# Tuning a minibinder against a bacterial OsmC-like protein

The starting design is a helical minibinder of 93 residues, with its second and third helices set against a bacterial OsmC-like protein.

Target: MQIQASVQSSAAGHQVVVRTDGRASMIDVPGRPGGGSALNGGELLCAALATCYCNDVYREAARRGVIVAQVEVAVEAEFGGRGEPARRITYTARVTSDAPAEVIEALLRETDAVAEVQNTLRAGLAVELRLAPDASAVVS

Starting design: SDLASLSISERARLIEELMRRTRELMREVRNSGDGDEEDQDILAQLRVVMRHLRRQRARLGREDPRAAGRRLRVIRIVLRDIAAVLERRRRQQ

In silico complex, binder last:
Amino acid sequence: MQIQASVQSSAAGHQVVVRTDGRASMIDVPGRPGGGSALNGGELLCAALATCYCNDVYREAARRGVIVAQVEVAVEAEFGGRGEPARRITYTARVTSDAPAEVIEALLRETDAVAEVQNTLRAGLAVELRLAPDASAVVS
Amino acid sequence: SDLASLSISERARLIEELMRRTRELMREVRNSGDGDEEDQDILAQLRVVMRHLRRQRARLGREDPRAAGRRLRVIRIVLRDIAAVLERRRRQQ
């Protein structure tokens, strides 16, 4: 499975397209008057972690025959100064279910172990900038 | 809640009603859907609900009324929410 995202941004607008294999969709992220996004990258990172875990809770609950009426996920991240990575990321979840508390706790821990976006961050993956030959577009 | 206070016959009727509703929703997904991932997710949830309803019917009168009532209340919420999703999809056609 291949996942991609692209951004086009100017003072005129901000467009975000995401793609899974062949299916594209747009994320509605407002632009800023001077260019760029109204949402920062840290906010979108936390949203990605929350969304991944929420979906994984539903997946893992179904595999275990646990009824889920609602999932709530909260993610907090502390970022340092300019150019610095997050120093700490934590998250919590609440599941509305008829299952006993210990079953829900096990579900949450086991889901954490298989949460793909969380595990991507835990792995410390290299992130590379590649410069295309036409990286500097100039109006003549 | 009132579901924990149901008599055995009242609980049996509610279980049968919820099983009928679950089957109706499953048919609706199969008949009107594209068979995509969203449809498979909805069907997976409905299968879990049906398993619990069948088990509860088989154990009628032998389970703690508070646990039984709580489960039926959660099931009603899940079925209500799935029905709302399917209704919204119909309006979008």
């Amino acid at each position: 499975m291949q996942i991609q995202a692209s951004v086009q941004s100017s003072a005129a607008g901000h467009q975000v397209v995401v793609r899974t294999d062949g299916r594209a969709s747009m994320i509605d992220v407002p632009g800023r008057p001077g260019g760029g996004s109204a949402l920062n990258g840290g906010e979108l990172l936390c949203a990605a972690l929350a969304t991944c875990y929420c979906n994984d809770v539903y997946r893992e609950a179904a595999r275990r025959g646990v009824i889920v009426a609602q999932v709530e996920v909260a993610v907090e991240a502390e970022f340092g100064g300019r150019g610095e990575p997050a120093r700490r990321i934590t998250y919590t979840a609440r599941v509305t279910s008829d299952a006993p508390a210990e079953v829900i706790e096990a579900l949450l821990r086991e889901t954490d172990a298989v949460a793909e976006v969380q595990n991507t961050l835990r792995a410390g993956l290299a992130v590379e900038l590649r410069l295309a030959p036409d990286a500097s577009a100039v109006v003549s | 809640s009132d579901l924990a206070s149901l008599s055995i016959s009242e609980r049996a009727r509610l279980i049968e009603e919820l099983m009928r509703r679950t089957r109706e929703l499953m048919r609706e997904v199969r008949n009107s859907g594209d068979g995509d991932e969203e449809d498979q997710d909805i069907l997976a949830q409905l299968r879990v609900v049906m398993r619990h309803l069948r088990r509860q019917r088989a154990r009628l009168g032998r389970e703690d009324p508070r646990a039984a009532g709580r489960r039926l209340r959660v099931i009603r919420i899940v079925l209500r929410d799935i029905a709302a999703v399917l209704e919204r999809r119909r309006r979008q056609q």

On helix 2, the binder's Val48 and His52 rest on the target loop carrying Gly65 and Ile67. On helix 3, Arg70 and Arg71 meet target Asp98, Val74 and Ile75 cover target Ile67, and Ile77 and Val78 touch target Ala69.

All structures and binding effects here are computed, not measured. Every mutation is in the binder, and each mutant is compared with its parent, the best design so far.

## Mutant 1

Up, down or flat: binding after R71K and V74I? Up, by prediction. Lys71 keeps the salt bridge to target Asp98. Ile74, a carbon larger than valine, retains target Ile67, Ser97 and Asp98 and also reaches Ala69, while binder Ile77 loosens from Ala69. Fuller packing may explain the gain, though neither mutation is tested alone. This mutant becomes the parent.

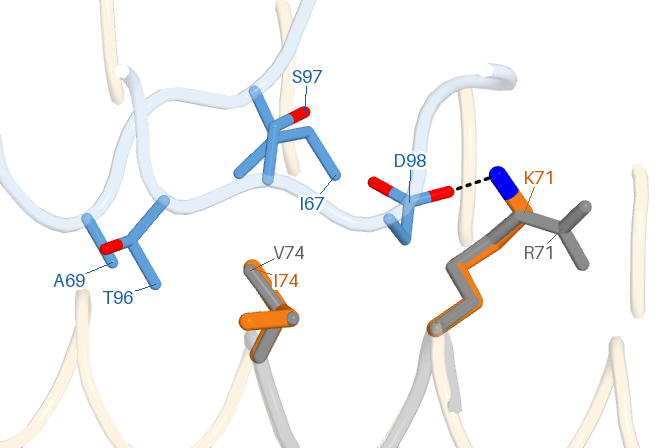
V74I and R71K by target Ile67, Ala69 and Asp98, with old side chains gray, new ones orange and target residues blue. These views use one predicted model apiece and draw its polar contacts as dashes; the discussion ignores those that don't recur across predictions.

## Mutant 2

How would you describe the impact of R70K and K71R on binding? Negligible, the prediction says. Lys70 leans on target Asp98, which Arg70 only grazes, and Arg71 preserves the salt bridge. Either positive side chain seems to suit this acidic partner. The parent stays.

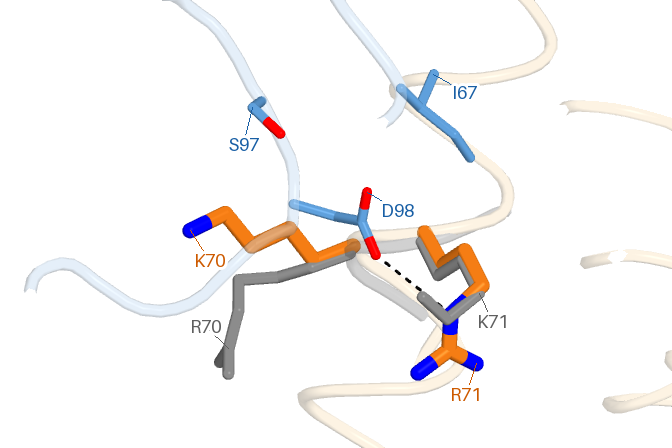
K71R and R70K by target Ile67, Ser97 and Asp98.

## Mutant 3

Would R70M and I75M hurt how this binder sticks? Yes, they are predicted to hurt badly, leaving no reliable bound structure. A positive charge near target Asp98 disappears, and flexible methionine replaces the branched Ile75 lying against target Ile67. Either could be responsible.

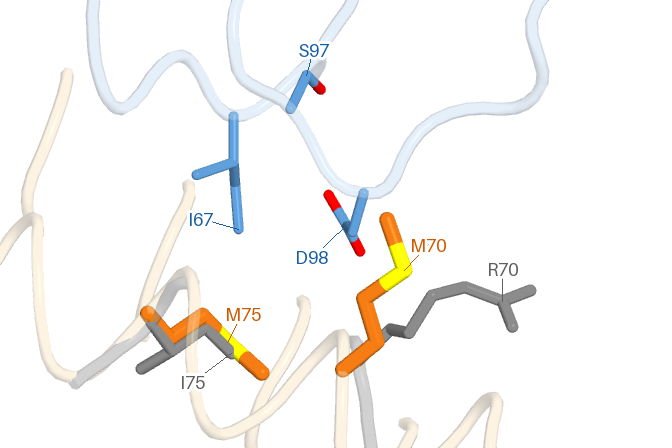
I75M and R70M by target Ile67, Ser97 and Asp98.

## Mutant 4

Does binding go up, down or stay flat after R27A and N31R? It is predicted to stay flat. Both positions lie on helix 1 and make no lasting contact with the target before or after, so the parent stays.

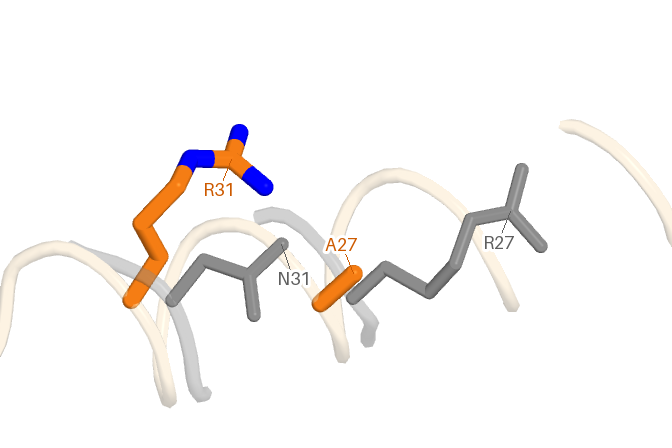
R27A and N31R, with no target residue near enough to draw.

## Mutant 5

What is the impact of R70N, I74A and I75R? Strongly negative, by prediction, with no dependable placement on the target. Position 70 loses its charge, alanine offers little of Ile74's packing, and arginine brings a charge where Ile75 meets the target's greasy Ile67. Together they probably dismantle the hydrophobic center.

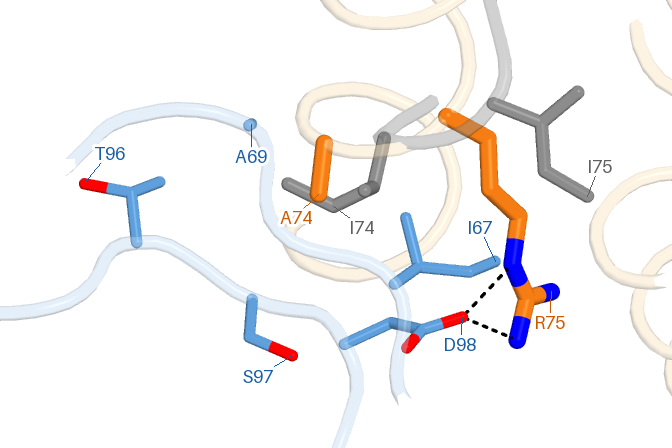
I74A and I75R by target Ile67, Ala69 and Asp98.

## Mutant 6

Would K71L, I74M and V78I hurt binding? Yes, a large loss is predicted, and the binding mode becomes uncertain. Leucine cannot form Lys71's salt bridge with target Asp98. Met74 and Ile78 remain hydrophobic but reshape the surface facing target Ile67 and Ala69, so their part is unclear.

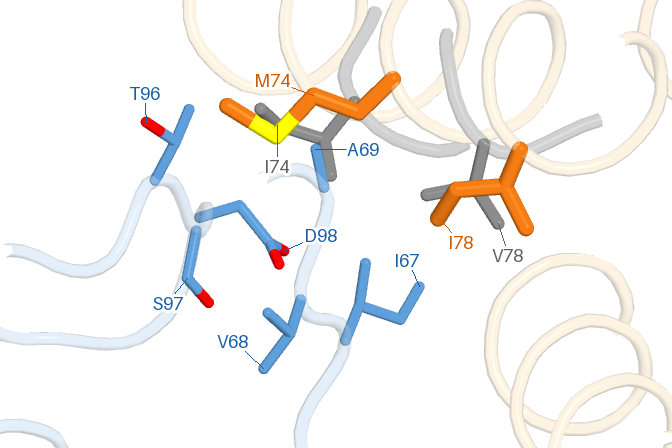
I74M and V78I by target Ile67, Val68 and Ala69.

## Mutant 7

Up, down or flat after S5R and S32T? Flat, as modelled. Position 5 sits in a loop and position 32 on helix 1, and neither engages the target with either side chain. The parent stays.

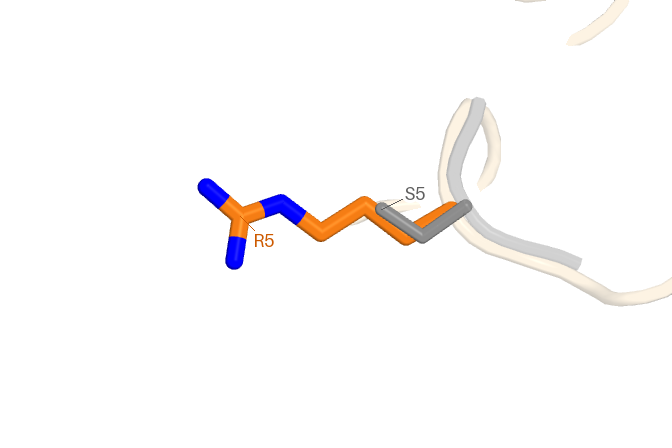
S5R, with no target residue near enough to draw.

## Mutant 8

How do K71Y and I77L affect binding? Very negatively, the prediction says, and no convincing complex emerges. Ile77 only brushes target Ala69 in the parent, so the likelier cause is neutral tyrosine replacing the lysine paired with target Asp98.

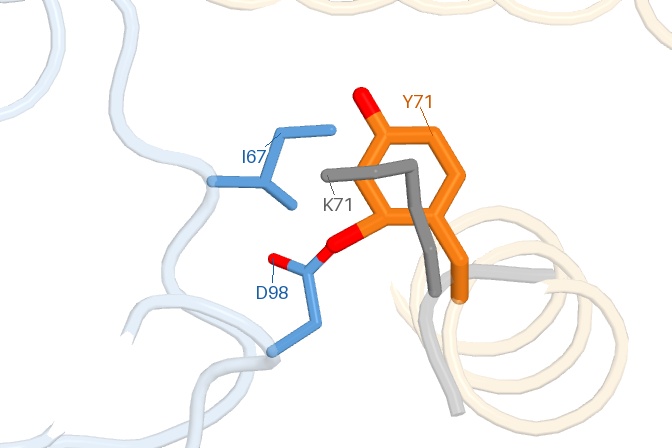
K71Y by target Ile67 and Asp98.

## Mutant 9

Would K71V, I74M and V78T weaken the binder's hold? Yes, severely, by prediction, with no trustworthy arrangement. Val71 cannot pair with target Asp98, Met74 changes the central packing, and Thr78 brings a hydroxyl to the nonpolar contact with target Ala69. Their effects cannot be separated.

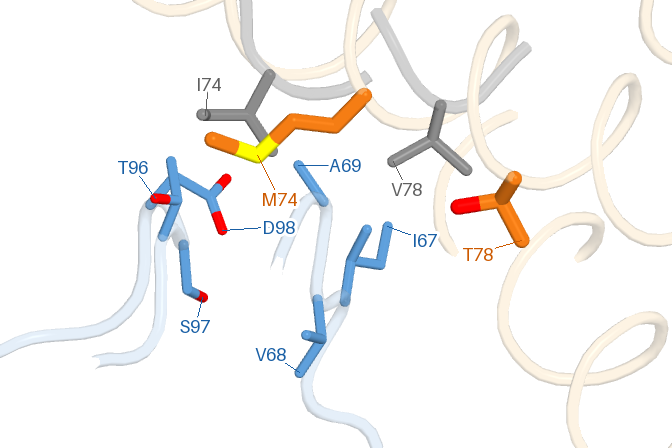
I74M and V78T by target Ile67, Val68 and Ala69.

## Mutant 10

Which way does binding move after V48I, K71M and I77L? Far down, as modelled, and the binder finds no clear seat. Methionine has roughly lysine's length but no charge for target Asp98, suggesting that length is not enough. Ile48 may also crowd the spot Val48 fills against target Ala62, Gly65 and Ile67.

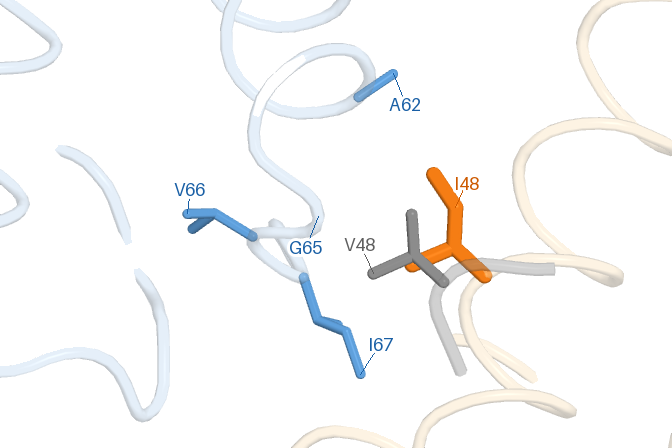
V48I by target Ala62, Gly65 and Ile67.

## Mutant 11

How would you describe the effect of R70G and I77T? Negative, by prediction, though the binder stays in place. Old and new residues alike only skim target Asp98 and Ala69, so contacts do not explain the drop. Glycine and threonine both suit helices less well and may loosen helix 3.

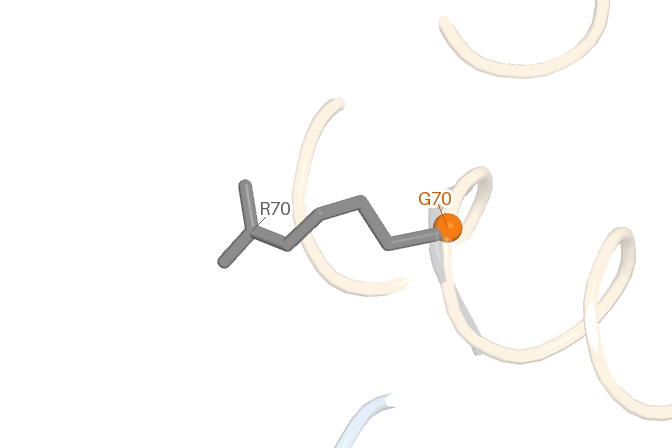
R70G, with no target residue near enough to draw.

## Mutant 12

Would M19I and I77R hurt binding? No, they are predicted to help. Where Ile77 hardly reaches target Ala69, arginine lays its long stem against it and hydrogen-bonds to target Gln70. Position 19, on helix 1, has no lasting target contact either way, making Arg77 the likelier source of the gain. Both mutations pass into the new parent.

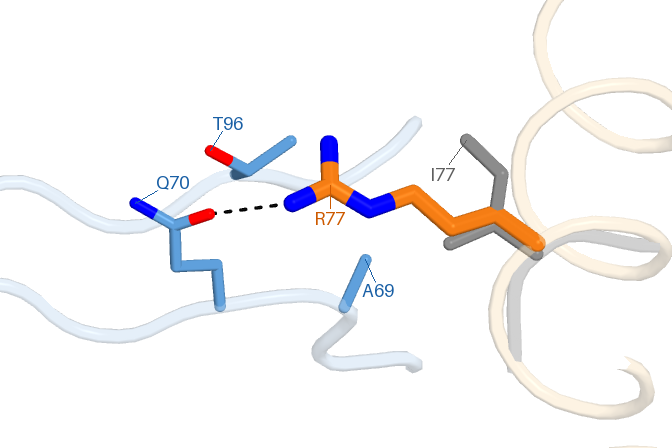
I77R by target Ala69, Gln70 and Thr96.

## Mutant 13

Up, down or flat after K71Y and I74H? Sharply down, by prediction, without a credible bound structure. Tyrosine gives up the charge pairing with target Asp98, while histidine sets a polar ring where Ile74 nestles between target Ile67 and Ala69. Both plausibly contribute.

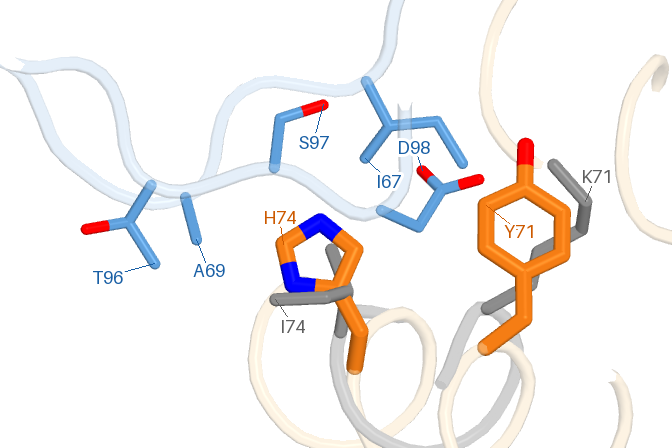
I74H and K71Y, laid onto the parent's pose, by target Ile67, Ala69 and Asp98.

## Mutant 14

What do V48W and K71W do to binding? The predicted effect is strongly negative, and the binder's position is unresolved. Tryptophan is probably too bulky for Val48's place against target Ala62, Gly65 and Ile67, and at position 71 it offers target Asp98 no countercharge.

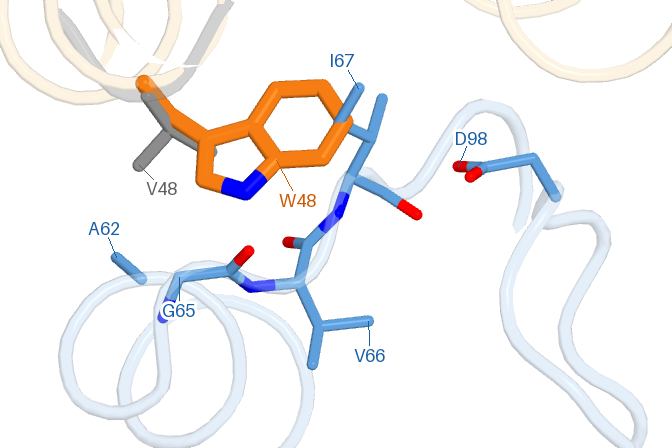
V48W and K71W, laid onto the parent's pose, by target Gly65, Ile67 and Asp98.

## Mutant 15

Would E37D, Q45S and H52V hurt? Yes, they are predicted to hurt greatly, leaving no settled complex. On helix 2, Glu37 and Gln45 only graze target Arg23 and Tyr58, respectively. His52, however, rests on target Ile67 and hydrogen-bonds to the Gly65 backbone. Valine's side chain cannot make that bond, so H52V is the main suspect.

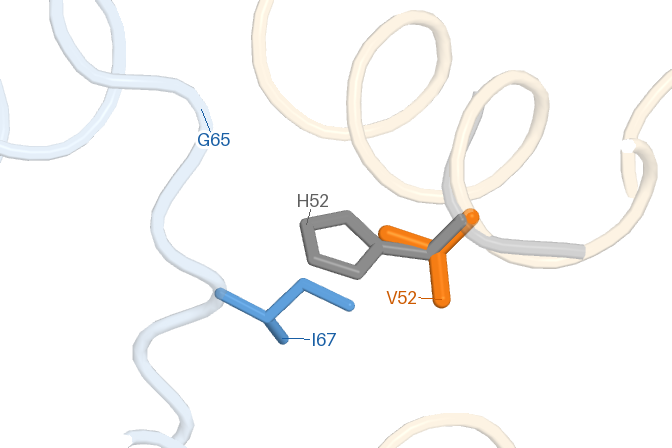
H52V by target Gly65 and Ile67.

## Mutant 16

Does binding rise, fall or hold after E16D, Q45R and Q56M? It is predicted to rise. Gln45 scarcely meets target Tyr58, whereas the longer Arg45 lies against it and hydrogen-bonds to the backbone of target Val68. Positions 16 and 56 remain without stable target contacts, so Arg45 is the probable contributor. All three mutations carry forward.

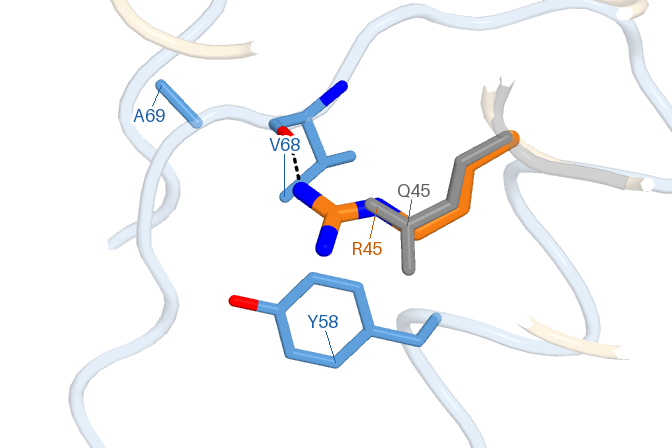
Q45R by target Tyr58, Val68 and Ala69.

## Mutant 17

How would you describe the impact of I74T, R77L and V78Y? Very negative, as modelled, with no reliable fit. Thr74 offers target Ile67 less hydrophobic surface, Leu77 cannot hydrogen-bond to target Gln70, and Tyr78 may be too large beside target Ala69. Any of these could matter.

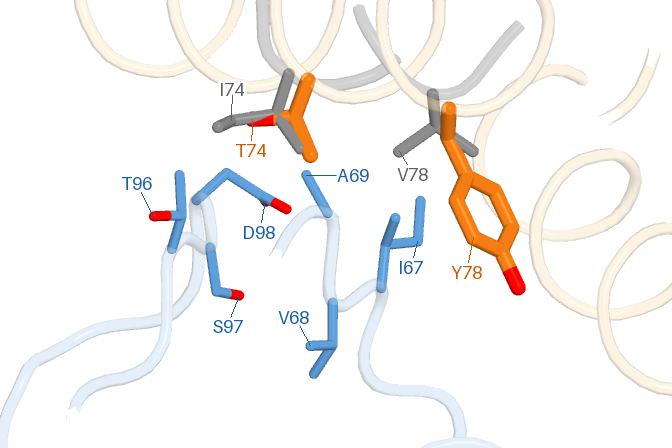
I74T and V78Y by target Ile67, Val68 and Ala69.

## Mutant 18

Would K71R and I74G hurt binding? Yes, the predicted loss is large. Arg71 keeps the salt bridge to target Asp98 and also touches Ile67. Gly74, however, gives up all of Ile74's contacts, and binder Val48 slips off target Ile67. Since Arg71 is tolerated in mutant 2, the missing side chain at 74 is the likely cause.

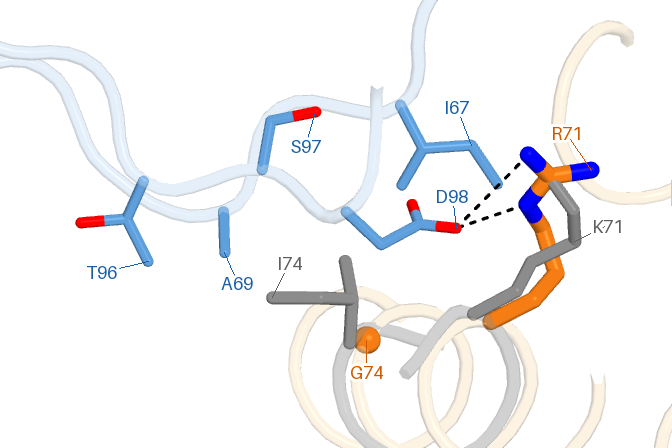
I74G and K71R by target Ile67, Ala69 and Asp98.

## What this target wants

Mutant 16 is the best design, with a confidently modelled interface and predicted binding far better than the start. It carries E16D, M19I, Q45R, Q56M, R71K, V74I and I77R.

Final design: SDLASLSISERARLIDELIRRTRELMREVRNSGDGDEEDQDILARLRVVMRHLRRMRARLGREDPRAAGRKLRIIRRVLRDIAAVLERRRRQQ

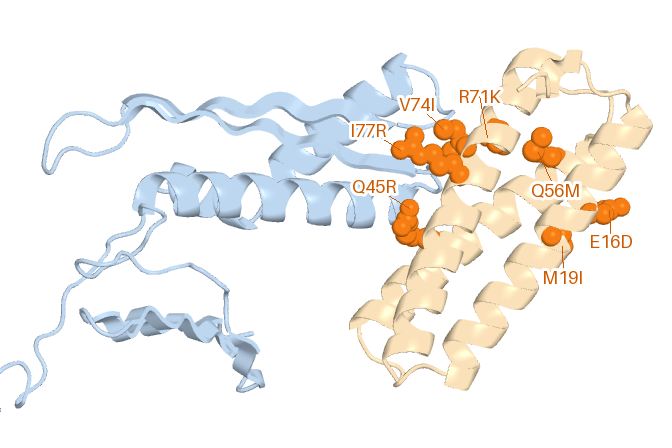
The final complex, with the target pale blue, the binder pale orange and side chains that differ from the start as orange spheres.

The predictions favor a compact hydrophobic center over target Ile67 and Ala69, built from binder Val48, Ile74, Ile75 and Val78. Around it they favor polar anchors: lysine or arginine at 71 for target Asp98, His52 for the target's Gly65 backbone, Arg45 for target Tyr58 and the Val68 backbone, and Arg77 for target Ala69 and Gln70. Position 70 appears to accept arginine or lysine.

They argue against removing the charge at 71, shrinking 74 or making it polar, putting a charge at 75, placing bulky rings at 48 or 78, losing His52, and adding glycine to helix 3. Because every mutant combines mutations, these preferences for individual positions remain inferences.